Designing a minibinder against a bacterial HTH arsR-type domain

This site on a bacterial HTH arsR-type domain-containing protein posed a problem of mixed chemistry. A binder had to cover a helix bearing small polar groups and both kinds of charge, along with a neighbouring pair of strands that carried hydrophobic side chains. All structures and changes in binding described here were computed, and none was measured at the bench.

Target sequence: MQIRSDDRQTRDAEIAALAKALSHPARIRILRMLQAAPGCIGGEIVETIGLAQSTVSEHLRILKAAGVISGEIDGPRICYALTPAALAPLTDLISGLTPSPAGACCLPAAKDIA

Starting binder: SDEDDEEFEEAFAELSEKLLKLAKENGYDEVTKKTADDMAGQVMTMLDLTGEDTKAFIADDEKVLAALKKYVAAMQQ

Predicted starting complex, target first:
Amino acid sequence: MQIRSDDRQTRDAEIAALAKALSHPARIRILRMLQAAPGCIGGEIVETIGLAQSTVSEHLRILKAAGVISGEIDGPRICYALTPAALAPLTDLISGLTPSPAGACCLPAAKDIA
Amino acid sequence: SDEDDEEFEEAFAELSEKLLKLAKENGYDEVTKKTADDMAGQVMTMLDLTGEDTKAFIADDEKVLAALKKYVAAMQQ
């Protein structure tokens, strides 16, 4: 049994997976579409993005698997929506990347380390 | 991933072709090539199927037929 799995290590992996899901321009465009028009169906996404349907389907799969979007079945269609709460670990990391004032003693060390 | 895009695209095409073939065999005339493409994308997205996972899914006739029947039933509502 792997008890050694660190909550911090698991959280770092979760943050990395979220960042990886966002690391494609087409996926950013999809997210902007869903921000502007919640419940946008897959066919509208394909038409707007202008990529092959197989390519858009893979992008949607990646975003959904990471939890960044959700899909709900509506008859023969899937309605996609943002899941903004899922991005909180990444947002918290980014917002918190401010150097601590108490850590200033490391500033002159760059020349000494060489 | 760029390397995985070709595997995904190939698997997508195979799934779409099998859905269309099974639809014709089962008398689902409302299923066109476009409908089969839509189905393939939905199945792969909703079940989180990669290229390799999709090949395993395609090999299971019962799963493919079940997905087809579910989609056709939804089209009729």
């Amino acid at each position: 049994m792997q008890i050694r799995s660190d909550d911090r290590q698991t959280r770092d992996a979760e943050i990395a997976a979220l960042a990886k899901a966002l690391s494609h321009p087409a996926r950013i465009r999809i997210l902007r579409m869903l921000q502007a028009a919640p419940g946008c169906i897959g066919g509208e996404i394909v038409e707007t993005i202008g990529l092959a349907q197989s390519t858009v389907s893979e992008h949607l799969r990646i975003l959904k698997a990471a939890g960044v979007i959700s899909g709900e079945i509506d008859g023969p269609r899937i309605c996609y929506a943002l899941t903004p709460a899922a991005l909180a670990p990444l947002t918290d990391l980014i917002s918190g990347l401010t150097p601590s004032p108490a850590g200033a003693c490391c500033l002159p060390a760059a020349k000494d380390i060489a | 991933s760029d390397e995985d895009d070709e595997e995904f695209e190939e698997a997508f095409a195979e799934l779409s072709e099998k859905l269309l073939k099974l639809a014709k065999e089962n008398g689902y005339d409302e299923v066109t090539k476009k409908t089969a493409d839509d189905m393939a994308g939905q199945v792969m997205t909703m079940l989180d199927l990669t290229g390799e996972d999709t090949k395993a899914f395609i090999a299971d006739d019962e799963k493919v037929l079940a997905a087809l029947k579910k989609y056709v039933a939804a089209m009729q509502q």

In the starting model, the binder's first helix lay against target S54, S57 and E58. Its second helix ran from target Q53 past L60, R61 and K64 to strand residues I78 and Y80, and its fourth met the target's G75–P76 loop.

1. F8->L scored far below the starting design. In the binder's first helix, F8 had rested against target S54, S57 and E58, whereas the leucine mutant could not be placed reliably. A branched side chain probably could not replace the ring's broad face.

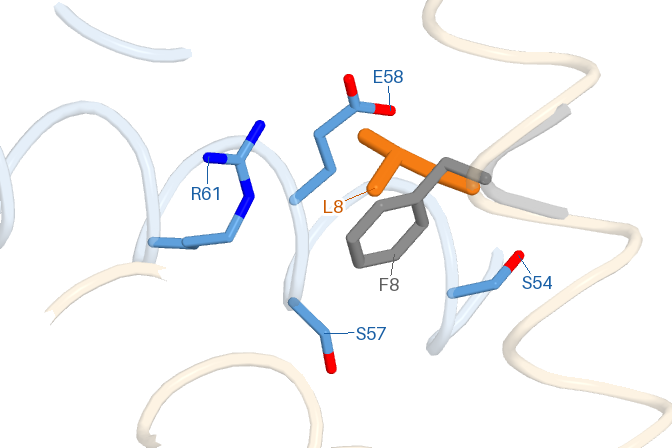
F8->L overlaid on the earlier pose near target S54, S57, E58 and R61, with the old side chain gray, the new one orange and target residues blue. The close-ups each come from a single predicted structure, whose polar contacts are dashed; the text follows the consensus of the predictions, so the two can differ.

2. F12->I was predicted to weaken binding sharply. One turn along the same helix, F12 had covered target S54. With the shorter, β-branched isoleucine no dependable complex emerged, suggesting that hydrophobicity alone was insufficient here.

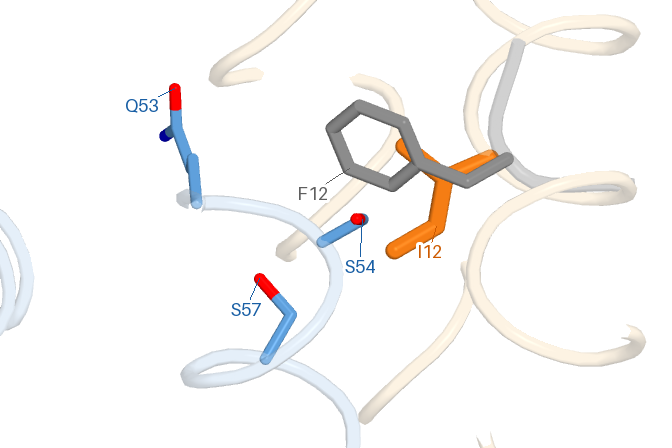
F12->I overlaid on the earlier pose beside target Q53, S54 and S57.

3. M46->F was strongly disfavored by the calculation. The methionine, in the second helix, had lain against target K64 and I78, and the mutant's placement was uncertain. A rigid ring may have fitted poorly where a flexible chain could adapt.

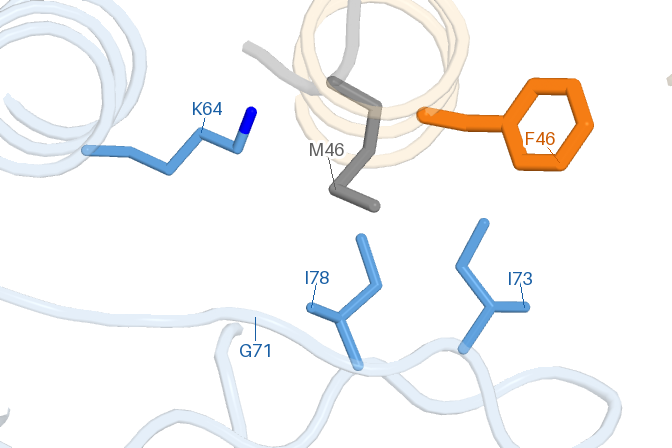
M46->F with target K64, G71, I73 and I78.

4. F12->S scored far below the starting design, and the model settled on no convincing arrangement. Serine could in principle hydrogen-bond to target S54, but it offered little of the surface that the phenyl ring had laid over that residue.

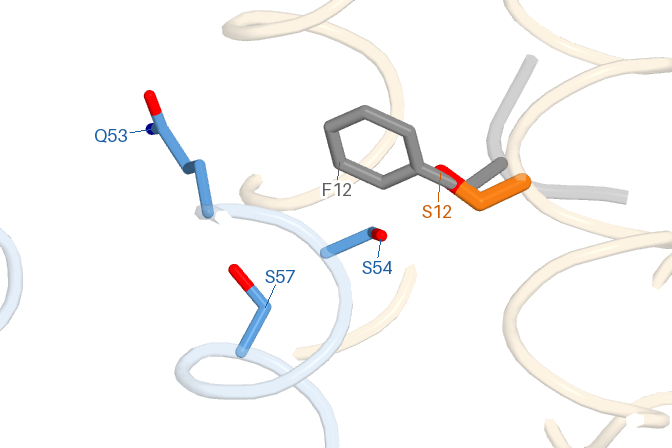
F12->S with target Q53, S54 and S57.

5. L49->G was predicted to diminish binding greatly. This binder loop residue had only grazed target R61, so the lost contact hardly explained why the docking became unreliable. Glycine may have loosened the loop that also carried binder D48.

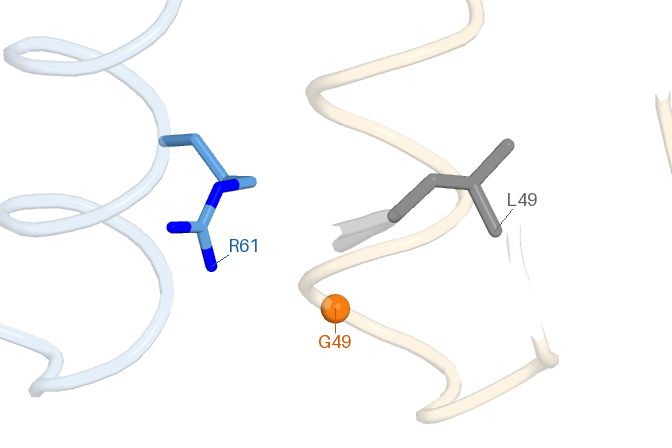
L49->G overlaid on the earlier pose near target R61.

6. F8->Y was predicted to boost binding greatly. The ring remained against target S57 and E58, giving up S54, and the tyrosine hydrogen-bonded to S57. Binder T45 and the backbone of binder G41 also gained hydrogen bonds to that serine. Keeping the ring while adding a hydroxyl apparently suited this polar patch, and the mutant became the best design so far.

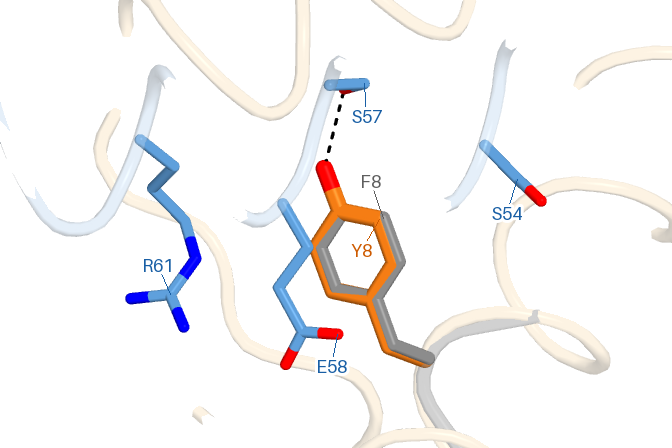
F8->Y with target S54, S57, E58 and R61.

7. D48->R scored far below the best design so far. The aspartate, in the loop after the second helix, had formed a salt bridge with target R61. Arginine removed that pairing and brought a like charge, a plausible reason why no trustworthy pose was found.

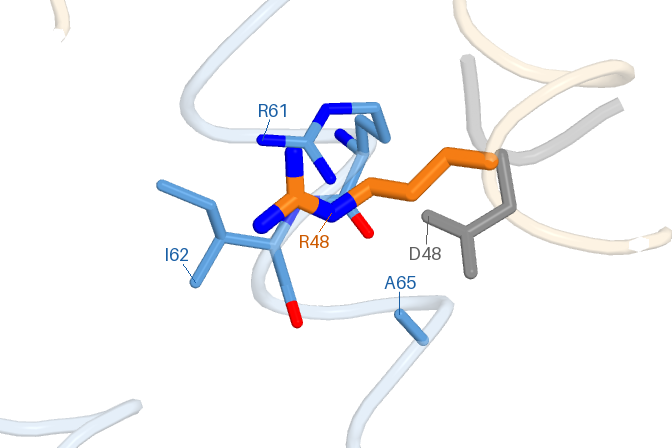
D48->R overlaid on the earlier pose near target R61, I62 and A65.

8. D5->A was favored by the calculation. Early in the first helix, D5 had held a negative charge close to target E58, whereas alanine merely brushed that glutamate. The gain probably came from relieved repulsion, and A5 was carried forward with Y8.

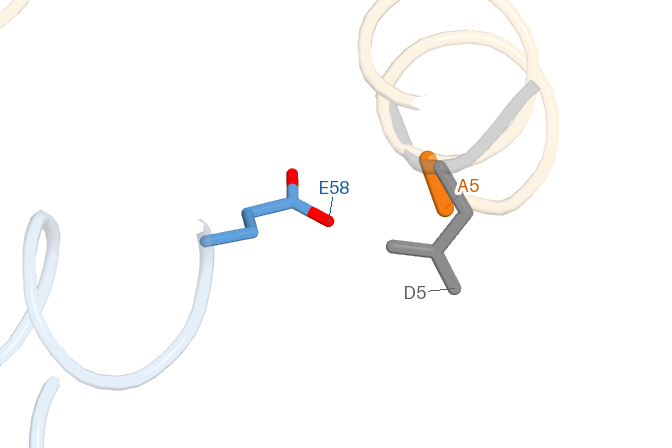
D5->A with target E58.

9. D38->K was predicted to weaken binding. From the second helix, the aspartate had hydrogen-bonded to target Q53. Lysine made only marginal contact there, and binder F12 lost its contact with target S57. A short hydrogen-bond acceptor seemed to suit the glutamine better than a long cation.

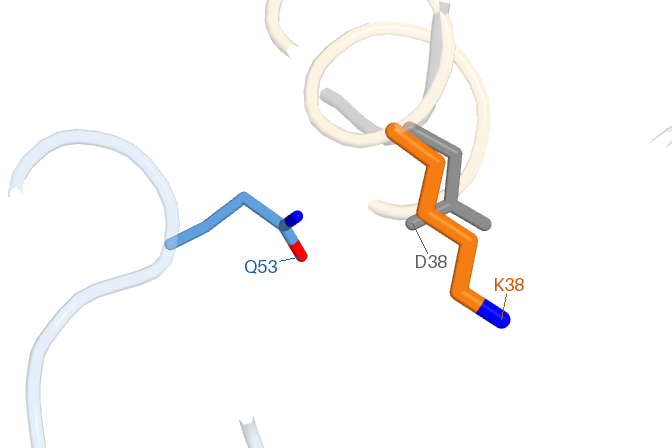
D38->K with target Q53.

10. With A74->Y, the binder scored below the best design so far. Alanine in the fourth helix had sat against target G75 and P76, and tyrosine kept both contacts while reaching I73. The contacts did not explain the decline, though a bulky ring may have been awkward beside this turn.

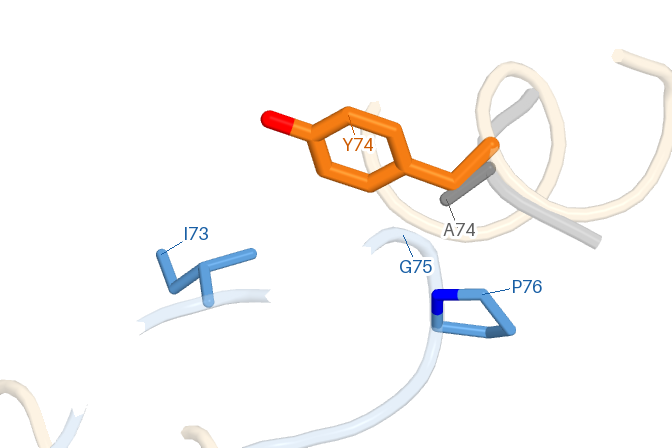
A74->Y with target I73, G75 and P76.

11. The calculation strongly disfavored D48->M. Methionine could not form the salt bridge to target R61, and the binder's position became uncertain. Since a neutral residue fared badly as well as a positive one, losing the carboxylate was probably damaging in itself.

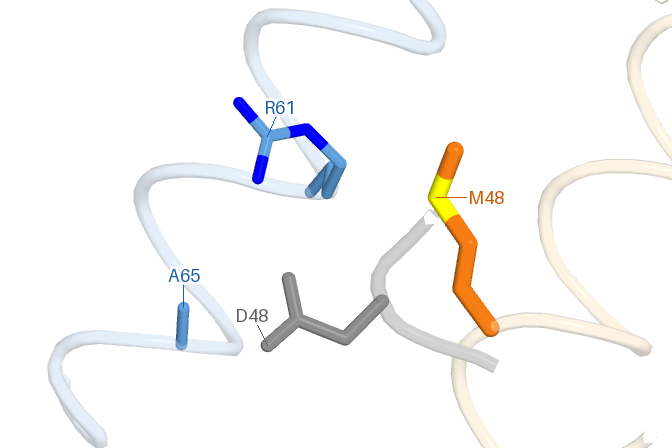
D48->M with target R61 and A65.

12. T45->V was predicted to strengthen binding. In the second helix, threonine had hydrogen-bonded to both the side chain and backbone of target S57 while touching L60, R61 and Y80. Valine, of similar shape, kept contact with all four but gave up those bonds, and binder Y8 lost one to the backbone of target E58. A methyl group apparently suited the largely nonpolar surroundings well enough to compensate. V45 joined A5 and Y8 in the best design so far.

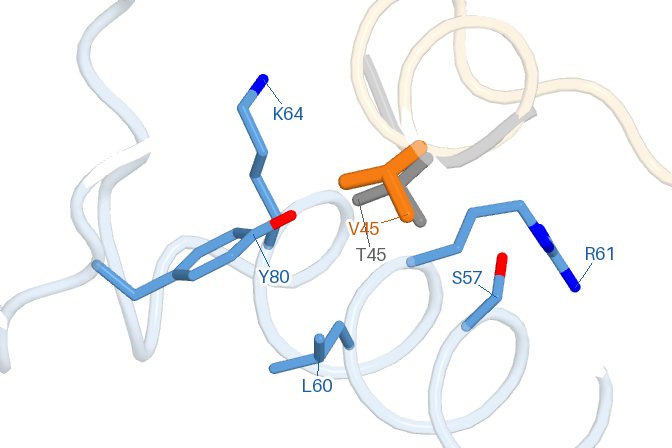
T45->V with target S57, L60, R61, K64 and Y80.

13. E9->A scored far below the best design so far. The glutamate, in the first helix, had made only glancing contact with target S54, yet the mutant yielded no reliable complex. So small a contact left the large effect unexplained.

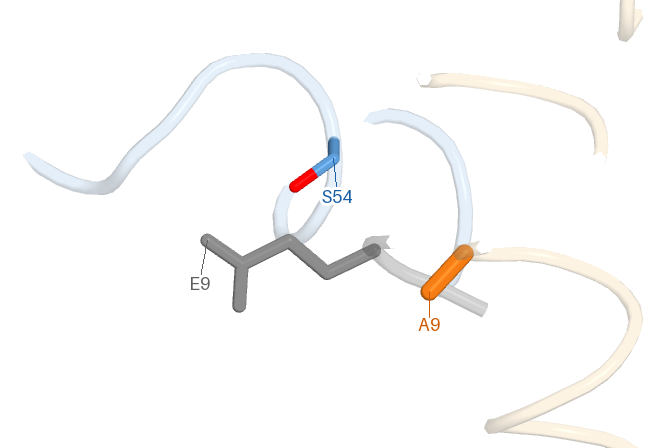
E9->A with target S54.

14. F12->V was predicted to diminish binding severely. Phenylalanine by then spanned target Q53, S54 and S57, but valine reached only S54, and binder D38 lost its hydrogen bond to Q53. A new contact from binder Y8 to target R61 and a hydrogen bond from binder Q42 to the target I78 backbone did not compensate. As with isoleucine and serine, the ring's reach seemed to be missed.

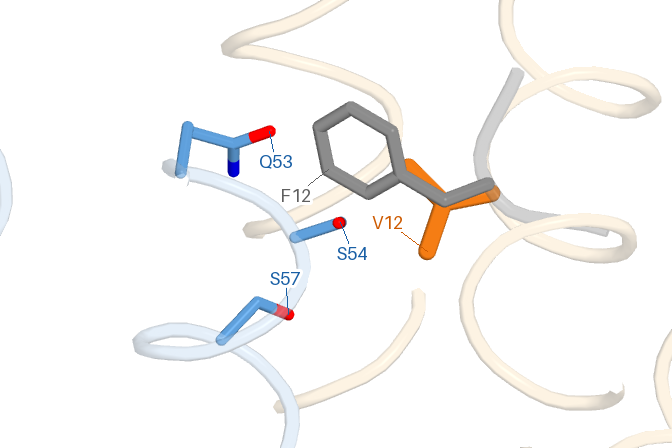
F12->V with target Q53, S54 and S57.

15. Y71->F left predicted binding essentially unchanged. This fourth-helix ring stayed against target P76 but lost its hydrogen bond to that residue's backbone. Elsewhere, binder Q42 bonded to the target I78 backbone, binder A74 gained contact with P76, and binder F12 lost contact with target S57. The hydroxyl appeared dispensable, but the substitution was not carried forward.

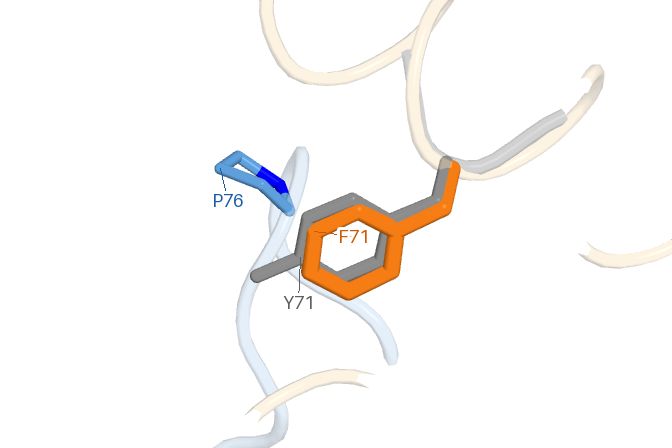
Y71->F with target P76.

16. D4->K was heavily disfavored by the calculation. Near the start of the first helix, aspartate had just reached target E58, whereas lysine lay at the edge of target R61. Repulsion from the arginine was possible, but such faint contacts gave no firm explanation.

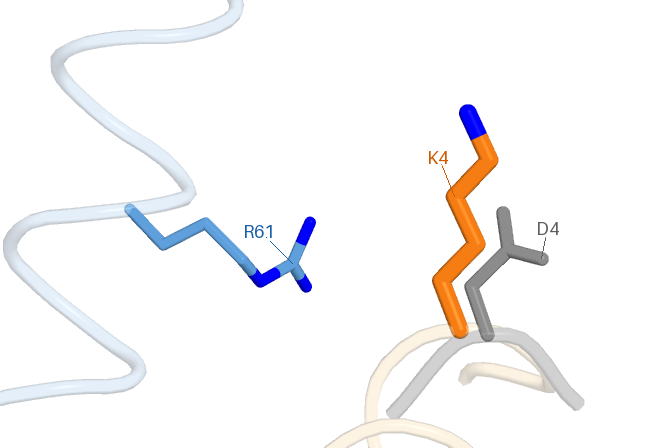
D4->K near target R61, with the old binder overlaid on the new pose.

17. Y8->H was predicted to weaken binding greatly. Histidine hydrogen-bonded to target E58 and the S54 backbone, but lost tyrosine's hydrogen bond and ring contact with S57. Binder F12 also came away from target Q53 and S57. Taken with the leucine result, this suggested a need for a six-membered ring reaching S57, which other polar bonds could not replace.

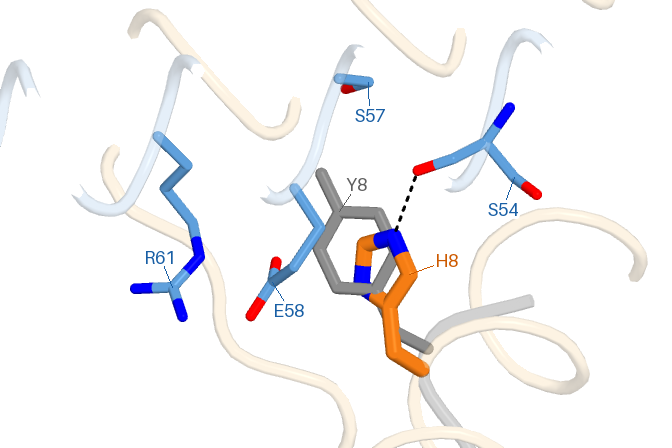
Y8->H with target S54, S57, E58 and R61.

18. T50->E scored far below the best design so far. The loop threonine had been at the fringe of target R61, and although glutamate might have paired with that arginine, no credible pose resulted. The contacts offered no reason, though crowding a second acid near binder D48 may have disturbed the loop.

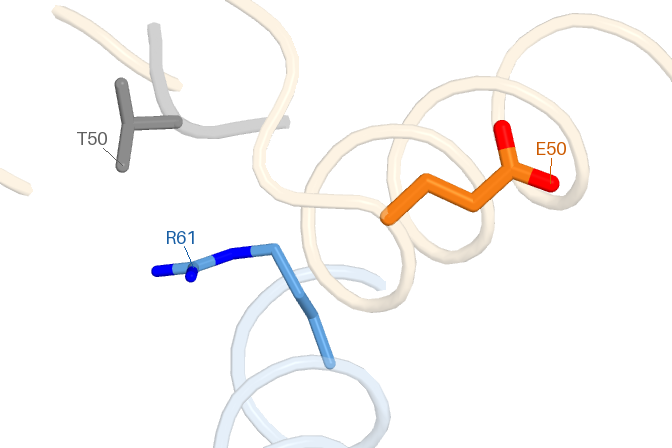
T50->E overlaid on the earlier pose near target R61.

19. D38->W was predicted to diminish binding markedly. The hydrogen bond to target Q53 disappeared, and the indole lay against target G42 and G43 instead. Binder M46 gained contact with target G71, while binder Y71 left target P76 for I73, losing its hydrogen bond. The binder seemed to have shifted and, as with lysine, missed the aspartate's link to Q53.

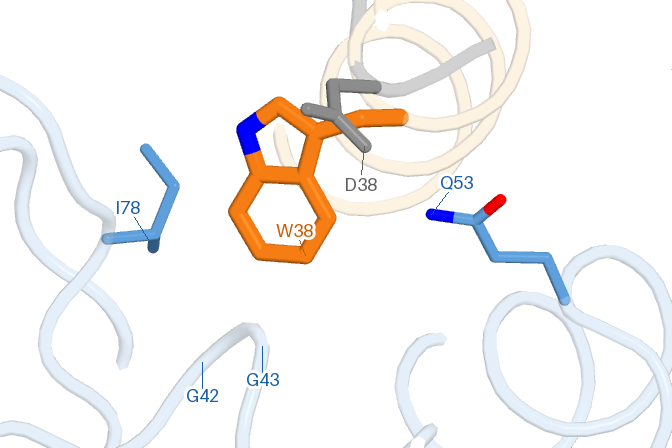
D38->W with target G42, G43, Q53 and I78.

The best design overall carried D5->A + F8->Y + T45->V. It scored far above the starting design, and its interface was predicted with confidence.

Final binder: SDEDAEEYEEAFAELSEKLLKLAKENGYDEVTKKTADDMAGQVMVMLDLTGEDTKAFIADDEKVLAALKKYVAAMQQ

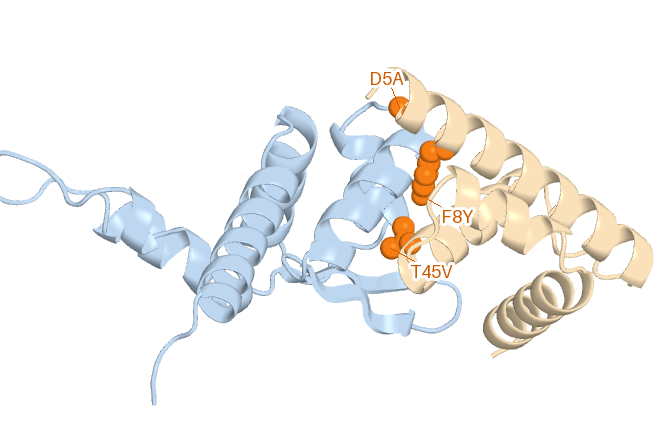
The whole final complex, with the target pale blue, the binder pale orange and side chains that differ from the start shown as orange spheres.

Against the target's helix, the predictions favored two large aromatic rings: tyrosine at binder position 8, hydrogen-bonding to target S57, and phenylalanine at 12, covering Q53, S54 and S57. They favored valine at binder position 45 against target L60, R61 and Y80, and flexible methionine at 46 against K64, I73 and I78. Aspartates were preferred at binder position 38, for target Q53, and at 48, for R61, while neutral alanine was preferred to an acid at 5, beside E58. At the target's G75–P76 loop, either tyrosine or phenylalanine served at binder position 71, with small alanine preferred at 74. Binder G41 and Q42 supplied further hydrogen bonds, to target S57 and the P76 backbone respectively, but were never varied.

The predictions argued against smaller side chains at binder positions 8 and 12, bulky rings at 38, 46 and 74, and positive charges at 4, 38 and 48. They also favored retaining binder D4, E9, L49 and T50, where each substitution tried was costly although the original residue made little contact with the target.